# Mutating a minibinder against HARBI1

The target is the putative nuclease HARBI1 from Acanthomorphata.

Target sequence: MVVFPGHKPLRNIKEEFHRIAGLPNVMGCVDGTQIPITAPAENEADYVNRKSFHSINVKIICDAAYIVTNVEAKWPGSVHDSRIYRECSLSNRFARGEFDGYLLGDRGCPCQPSLLTPYPDPEPGPQQRFNVAHCRTRARVEMTIGTLKSRFQCLQKLRVTPERACDIIVACVVLHNIAIIRGEQHPAIRSR

Starting binder: PRRRSTITITAGDAFDLDLSIEVDDSGTITLPERLEEKRPPTESDWRRVFRRVVRFIRRLRRQ

The two are predicted to dock like this:
């Protein structure tokens, strides 16, 4: 049975991340994305984000092979990423010590145990090398979000209620994972 | 409370898919557990799978 941190043994997930840029003990890369929606009939202001459009703020975690291992599609667009990272269900599980490893987040992530972010003003040497490795490794979640939005054009704007938009977003993530797994089982198909 | 639900989706004669969804108080975690492809799926096959997955997720979130 496979759930977070992924459908692979944890050791394999960490090894695949390590192969990217040498970071040990990485379990996933986390990022948020705004999925535009039409103005809801109720609580419209809750869904207006900082760029002044209506959206759902979606949190995604992926592994080194672009598999989405966790998705939370429930936050109105006005909710800041920092609040989502603090209040998501997975954060509570980390706080209880359920995992041996780290997530990689961007500089906007809050200080939390097991959530590694870049040094804001790195000293030459190890800190700069960490930031380079961190950036190279996090490219995986950035590309995952880009691929998701490119494959499912409905994610450019969902003309449904927020509740239905959340269902559709999760369904797109499921189909994204199916496509990745399908490519792993049949290497000649990987361009799809 | 966490609930685990599984659905088997058959896309015509193209493939069988087992999905397991774990739902907790704050979100949905969904991973494919088995994919058995019998032939390359058409766009119509993918649209059928998409609709089935949307309905499955909607049912689970309403429980």
């Amino acid at each position: 049975m496979v759930v977070f941190p992924g459908h692979k043994p944890l050791r394999n997930i960490k090894e695949e991340f390590h192969r990217i840029a040498g970071l040990p003990n990485v379990m996933g890369c986390v990022d948020g994305t705004q999925i535009p929606i039409t103005a809801p009939a109720e609580n419209e202001a809750d869904y207006v984000n900082r760029k002044s459009f209506h959206s759902i703020n979606v949190k995604i975690i992926c592994d080194a092979a672009y598999i989405v291992t966790n998705v939370e599609a429930k936050w109105p667009g006005s909710v800041h990423d920092s609040r989502i990272y603090r209040e998501c269900s997975l954060s509570n599980r980390f706080a209880r010590g359920e995992f041996d490893g780290y997530l990689l987040g961007d500089r906007g992530c809050p200080c939390q145990p097991s959530l590694l972010t870049p040094y804001p003003d790195p000293e030459p040497g190890p800190q700069q090398r960490f930031n380079v490795a961190h950036c190279r490794t996090r490219a995986r979640v950035e590309m995952t979000i880009g691929t998701l939005k490119s494959r499912f054009q409905c994610l450019q704007k969902l003309r449904v209620t927020p509740e239905r938009a959340c269902d559709i977003i999760v369904a797109c993530v499921v189909l994204h994972n199916i496509a990745i797994i399908r490519g792993e089982q049949h290497p000649a198909i990987r361009s799809r | 409370p966490r609930r685990r639900s599984t659905i088997t989706i058959t896309a015509g004669d193209a493939f069988d898919l087992d999905l397991s969804i774990e739902v907790d108080d704050s979100g949905t975690i969904t991973l494919p557990e088995r994919l058995e492809e019998k032939r390359p799926p058409t766009e119509s096959d993918w649209r059928r799978v998409f609709r089935r997955v949307v309905r499955f997720i909607r049912r689970l979130r309403r429980q």

All structures and binding outcomes here are predicted by computation, not measured.

## E33Y and R58Y

Does the E33Y/R58Y candidate bind more tightly or more loosely than the starting binder, our first reference?

Prediction: More loosely. Binder position 33, on the third strand, trades target M1 for I181. On the helix, Y58 still meets target D167 and removes a like-charge pairing with R164. However, the binder shifts, and its P32 leaves target I178 and I181. Neither mutation can be blamed alone.

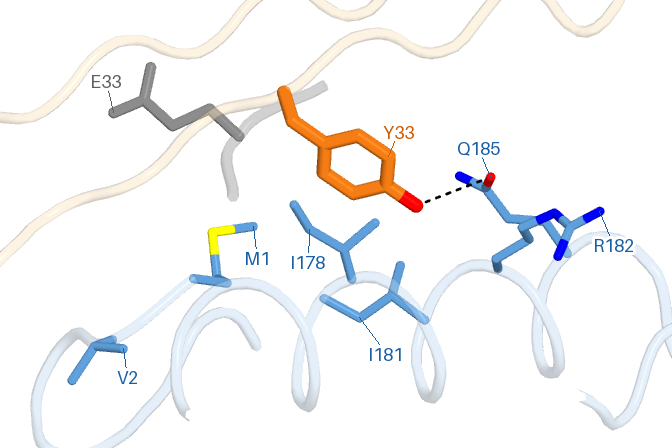
E33Y near target M1 and I181, with the old side chain gray, the new one orange and target residues blue. Each close-up shows one of several predicted models, with close polar atoms joined by dashes; some don't hold up in repeat predictions, and the text doesn't count them.

## P32V and I57V

Is P32V with I57V an improvement on the reference?

Prediction: Yes, and this becomes the reference. Strand position 32 moves from target I178 and I181 to H7, while the smaller V57 retains D167 and V170 but releases A171. Binder R61 gains a hydrogen bond to target E163's backbone, and R62 a salt bridge to D167. Valine may suit the strand better than proline, but the mutations are not tested separately.

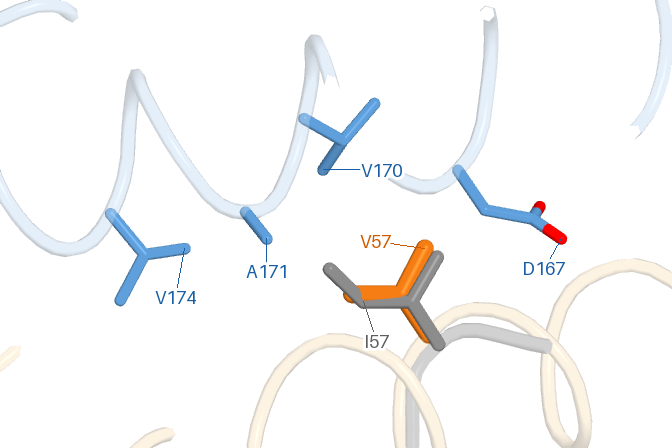
I57V beside target D167, V170 and A171.

## G27R

Is G27R an upgrade for binding?

Prediction: No, a downgrade. The binder's glycine, at the start of the third strand, only grazes target V71 and E72. Arginine rests against E72 without forming a salt bridge, and binder R61 loses its bond to E163. Glycine's flexibility may matter here.

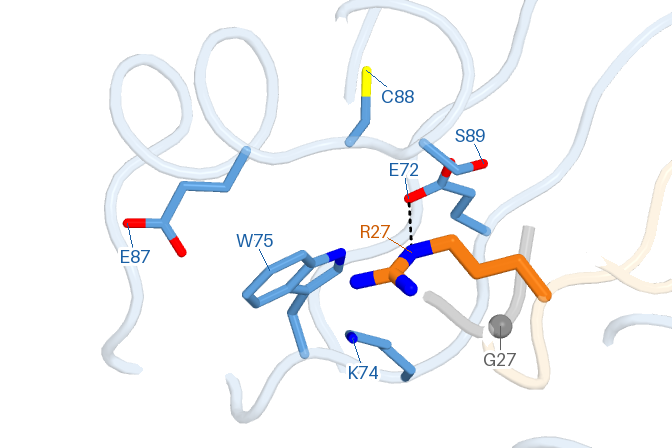
G27R near target E72 and K74.

## E37Q

What is the call on E37Q: keep, cut or indifferent?

Prediction: Cut; binding worsens sharply. On the binder's third strand, glutamine still lies against target R182, but a hydrogen bond replaces the salt bridge. Binder R62 also loses its bridge to D167. Since the side chains are similar in size, the negative charge probably matters.

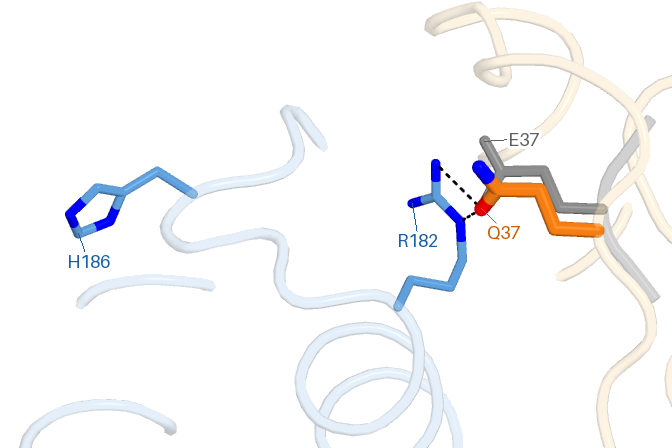
E37Q beside target R182.

## L17Q and L19F

Do L17Q and L19F tighten or loosen binding?

Prediction: They loosen it greatly, leaving no reliable placement for the binder. These second-strand leucines cover target I178 and V174, respectively. A polar glutamine may suit that greasy surface poorly, or the phenylalanine may crowd it.

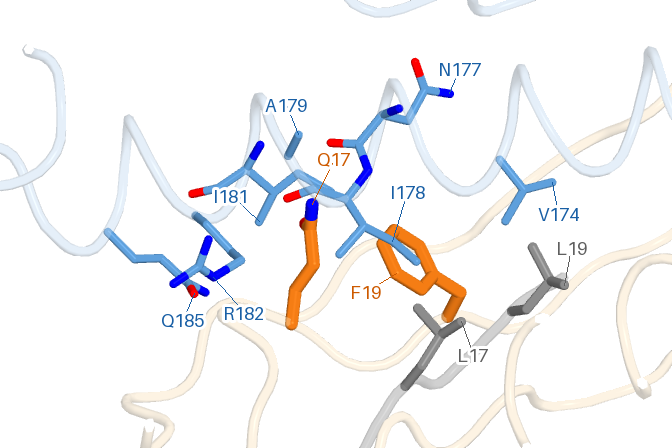
L17Q and L19F laid onto the earlier pose, near target V174 and I178.

## E33K and F50A

Would E33K with F50A improve on the reference?

Prediction: No, it is a large step backward, and the binder's position becomes uncertain. In the reference, binder E33 hydrogen-bonds to target N177, and helix residue F50 covers A171, C172 and L175. Alanine probably leaves that hydrophobic patch unfilled, though the charge reversal may contribute.

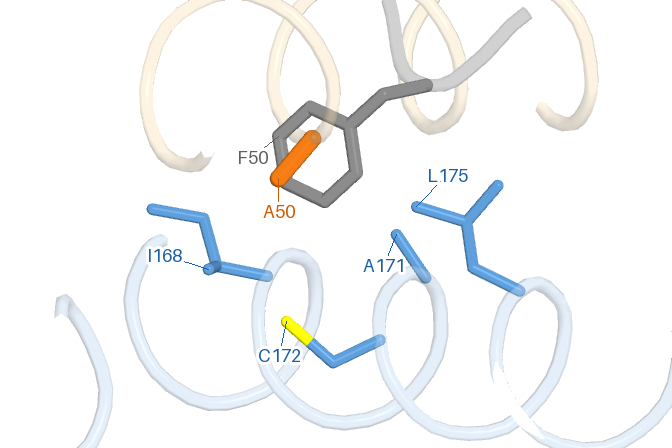
F50A facing target A171, C172 and L175.

## L31I

Does L31I count as an upgrade?

Prediction: Yes, and it joins the reference. Like leucine, the binder's isoleucine pairs its backbone with target T69 and nestles against V173 and V174. Elsewhere, binder E22 reaches target V2, and E33 reaches V174. With the contacts at 31 unchanged, isoleucine's preference for strands is a plausible explanation.

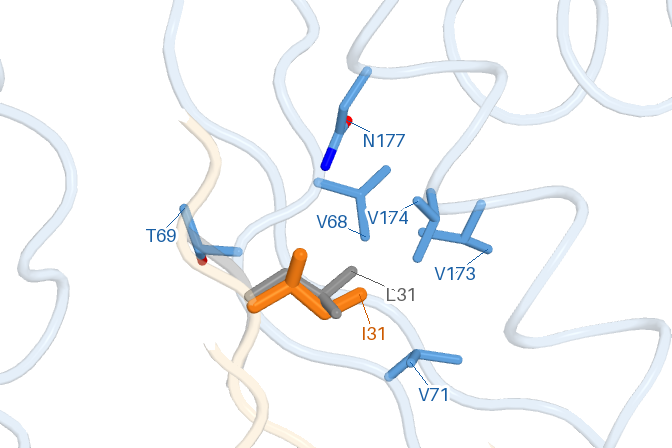
L31I beside target T69, V173 and V174.

## E37D and V57E

Keep, cut or indifferent for E37D with V57E?

Prediction: Cut; binding is much worse. The shorter D37 retains the salt bridge to target R182 but loses the snug contact. The binder adopts a different pose, with position 57 leaving target D167 and V170 for I168 and R159's backbone. Repulsion between E57 and D167 could contribute.

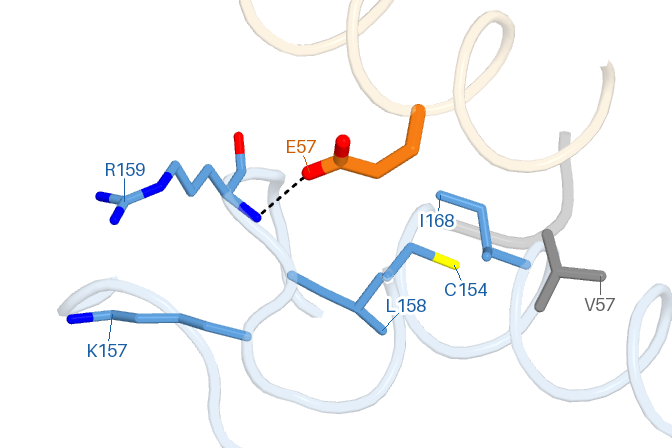
V57E near target R159 and I168, with the old binder laid onto the new pose.

## E33Y and F50Y

Does the E33Y/F50Y candidate hold the target more tightly or more loosely?

Prediction: Far more loosely. Binder Y33 touches target N177 and I181 but lacks glutamate's hydrogen bond. Y50 retains target L175 and reaches I189, abandoning A171 and C172 as the pose shifts. Its hydroxyl may fit this nonpolar patch poorly, although Y33 could share responsibility.

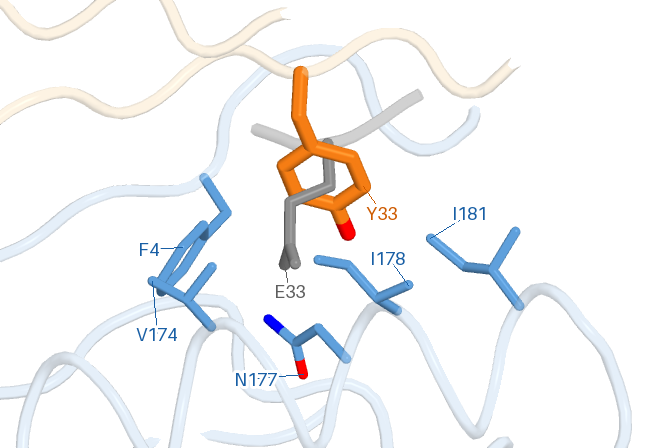
E33Y near target N177 and I181.

## D24E and E33Q

Are D24E and E33Q together an improvement?

Prediction: No, roughly equal, so the reference stays. On the binder's second strand, E24 preserves a hydrogen bond to target S89 and adds a salt bridge to R93. Q33 keeps its bond to target N177 and adds one to V174's backbone. Extra polar contacts bring no clear benefit, perhaps because water competes for them.

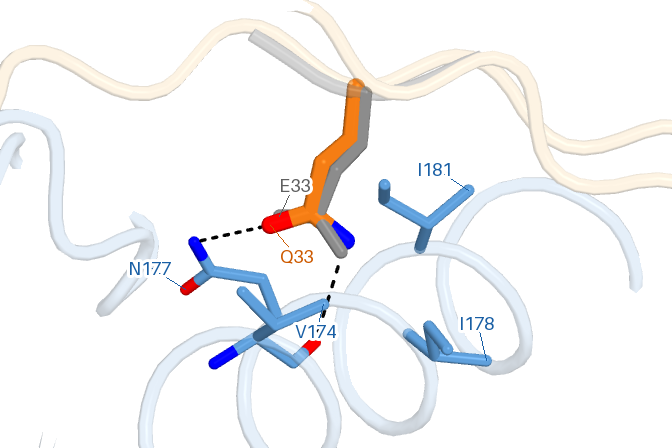
E33Q beside target V174 and N177.

## R2T and D18T

Is R2T with D18T an upgrade?

Prediction: No, a major downgrade. Replacing the binder's loop residue R2 removes a positive charge near target R93, and neither threonine makes lasting contact with the target; nor does the original strand residue D18. Binder E37 and W46 lose close contact with target R182 and L175, respectively. The contacts at the mutated sites do not explain the decline.

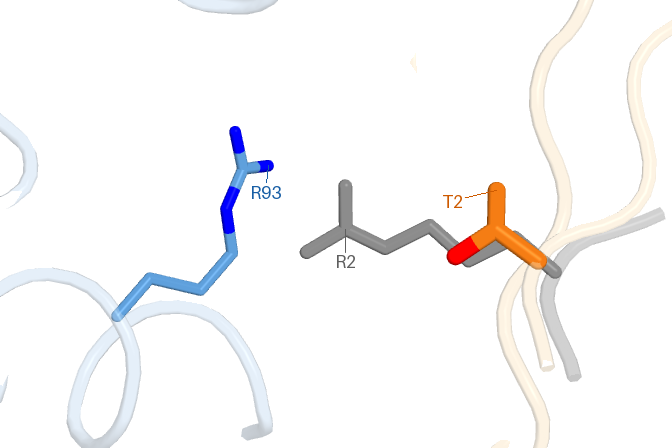
R2T near target R93.

## L17W and I29T

What is the call on L17W with I29T?

Prediction: Cut; binding falls steeply. Binder W17 still meets target I178. I29 pairs its backbone with target V71 and lies against V71 and V170, whereas T29 only brushes T69 and N70. Binder T30 and I31 also lose their hydrogen bonds to target N70 and T69. This suggests disrupted strand pairing, though tryptophan's bulk may contribute.

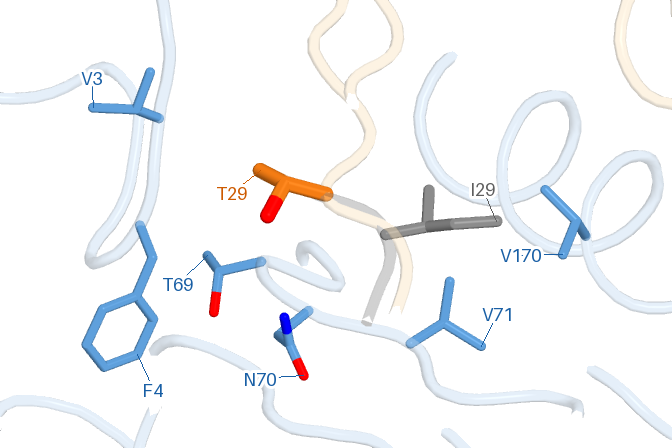
I29T near target T69, N70, V71 and V170.

## D45E and V53I

Is binding tighter or looser with D45E and V53I?

Prediction: Tighter, making this the new reference. Both sit on the binder's helix, where position 45 has no persistent target contact before or after. The larger I53 retains target A171 and V174 and reaches L175, although binder F50 releases C172. Better hydrophobic filling may help, as may glutamate's greater helix preference.

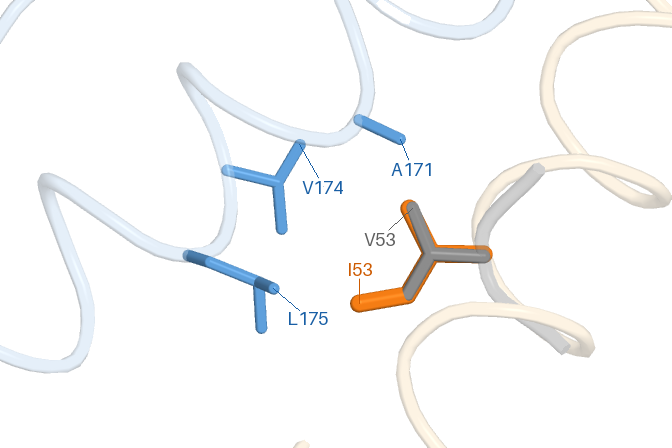
V53I against target A171, V174 and L175.

## E33H and F50H

Does E33H with F50H improve on the reference?

Prediction: No, it is far worse. Binder H33 preserves the hydrogen bond to target N177 and trades V174 for I67 and I181. The more polar H50 retains target L175 but loses A171. Every F50 replacement fares badly, suggesting a need for a large nonpolar side chain, though each comes with a mutation at 33.

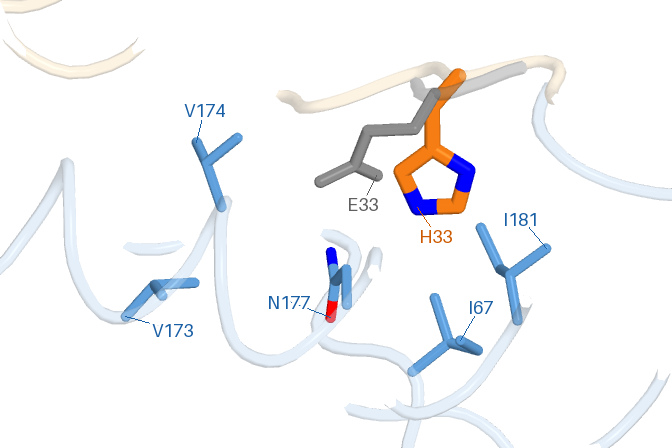
E33H near target I67, N177 and I181.

## I31Y and V54F

Is I31Y with V54F an upgrade?

Prediction: No, a severe downgrade, with no dependable pose. In the reference, binder I31 fits against target V173 and V174, and helix residue V54 against A171. Either aromatic ring could be too bulky for these close quarters.

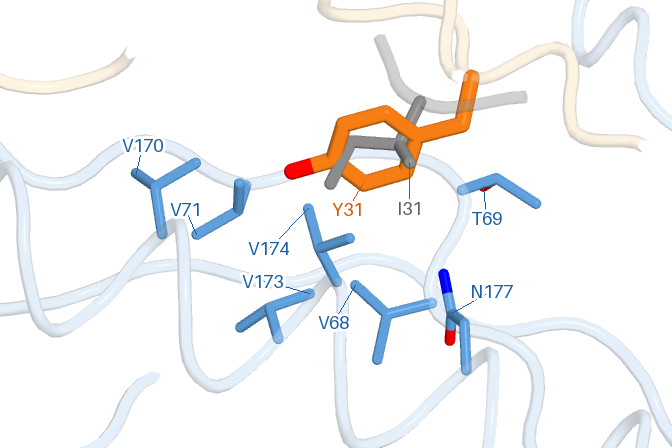
I31Y laid onto the earlier pose, near target T69, V173 and V174.

## V32P and E37R

Keep, cut or indifferent for V32P with E37R?

Prediction: Cut; binding worsens greatly. The restored proline leaves target H7 and only skims M1, while binder R37 forms a salt bridge to E184 in place of R182. The pose shifts, and binder I29 loses its backbone pairing with target V71. Proline may distort the strand, and target R182 may repel the arginine.

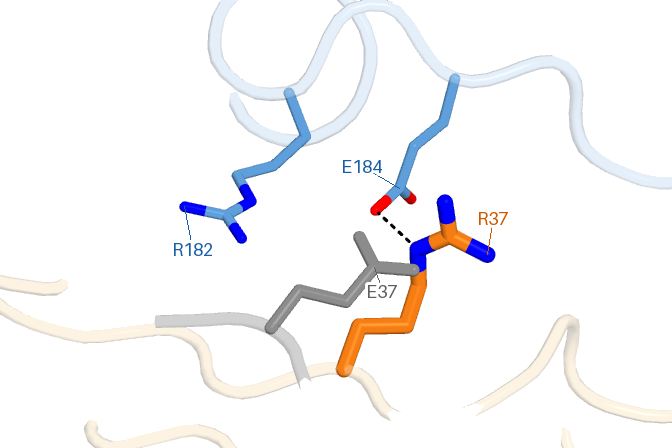
E37R near target R182 and E184.

## E33S

Does E33S bind more tightly or more loosely than the reference?

Prediction: Neither; it binds about as well, and the reference stays. The binder's serine gives up target V174 and the hydrogen bond to N177, only grazing I181. That bond therefore appears dispensable.

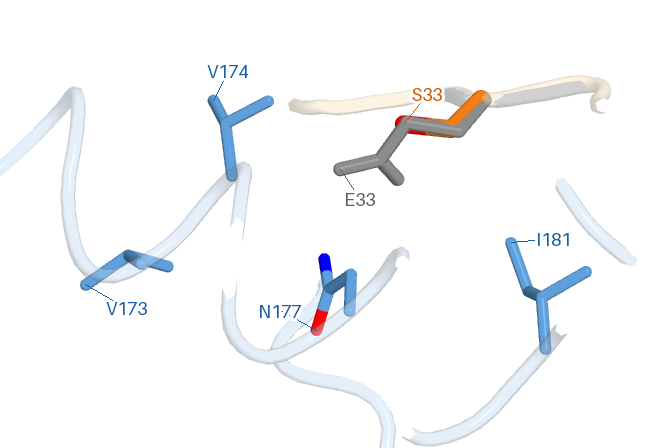
E33S near target V174, N177 and I181.

## What this target wants

The best design carries P32V, I57V, L31I, D45E and V53I. It is predicted to bind far better than the starting binder, with a confidently modelled interface.

Final binder: PRRRSTITITAGDAFDLDLSIEVDDSGTITIVERLEEKRPPTESEWRRVFRRIVRFVRRLRRQ

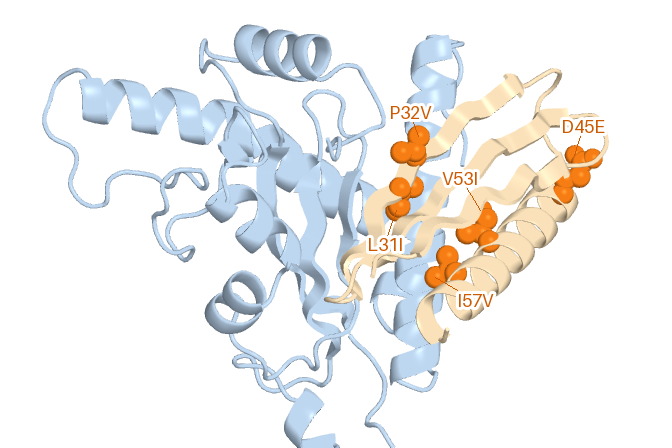
The final complex, with the target pale blue, the binder pale orange and side chains that differ from the start as orange spheres.

The predictions favor a binder strand that pairs with target T69 and V71, using the branched hydrophobic residues I29 and I31, followed by V32. They also favor nonpolar cover for the target helix spanning V170 to I178: binder L17, L19, W46, F50 and I53, with compact valines at 54 and 57. Much of this evidence comes from paired mutations, so individual contributions remain uncertain.

At the edges, the models favor glutamate at binder position 37, opposite target R182, and place binder R61 and R62 against target D167 and E163's backbone. Position 33 tolerates glutamine or serine, while glycine is preferred to arginine at 27.

The predictions argue against removing the negative charge at binder position 37 and against arginine at 27. More tentatively, they discourage proline at 32, an acid at 57, aromatic bulk at 19, 31 or 54, and smaller or more polar replacements at 17, 29 or 50.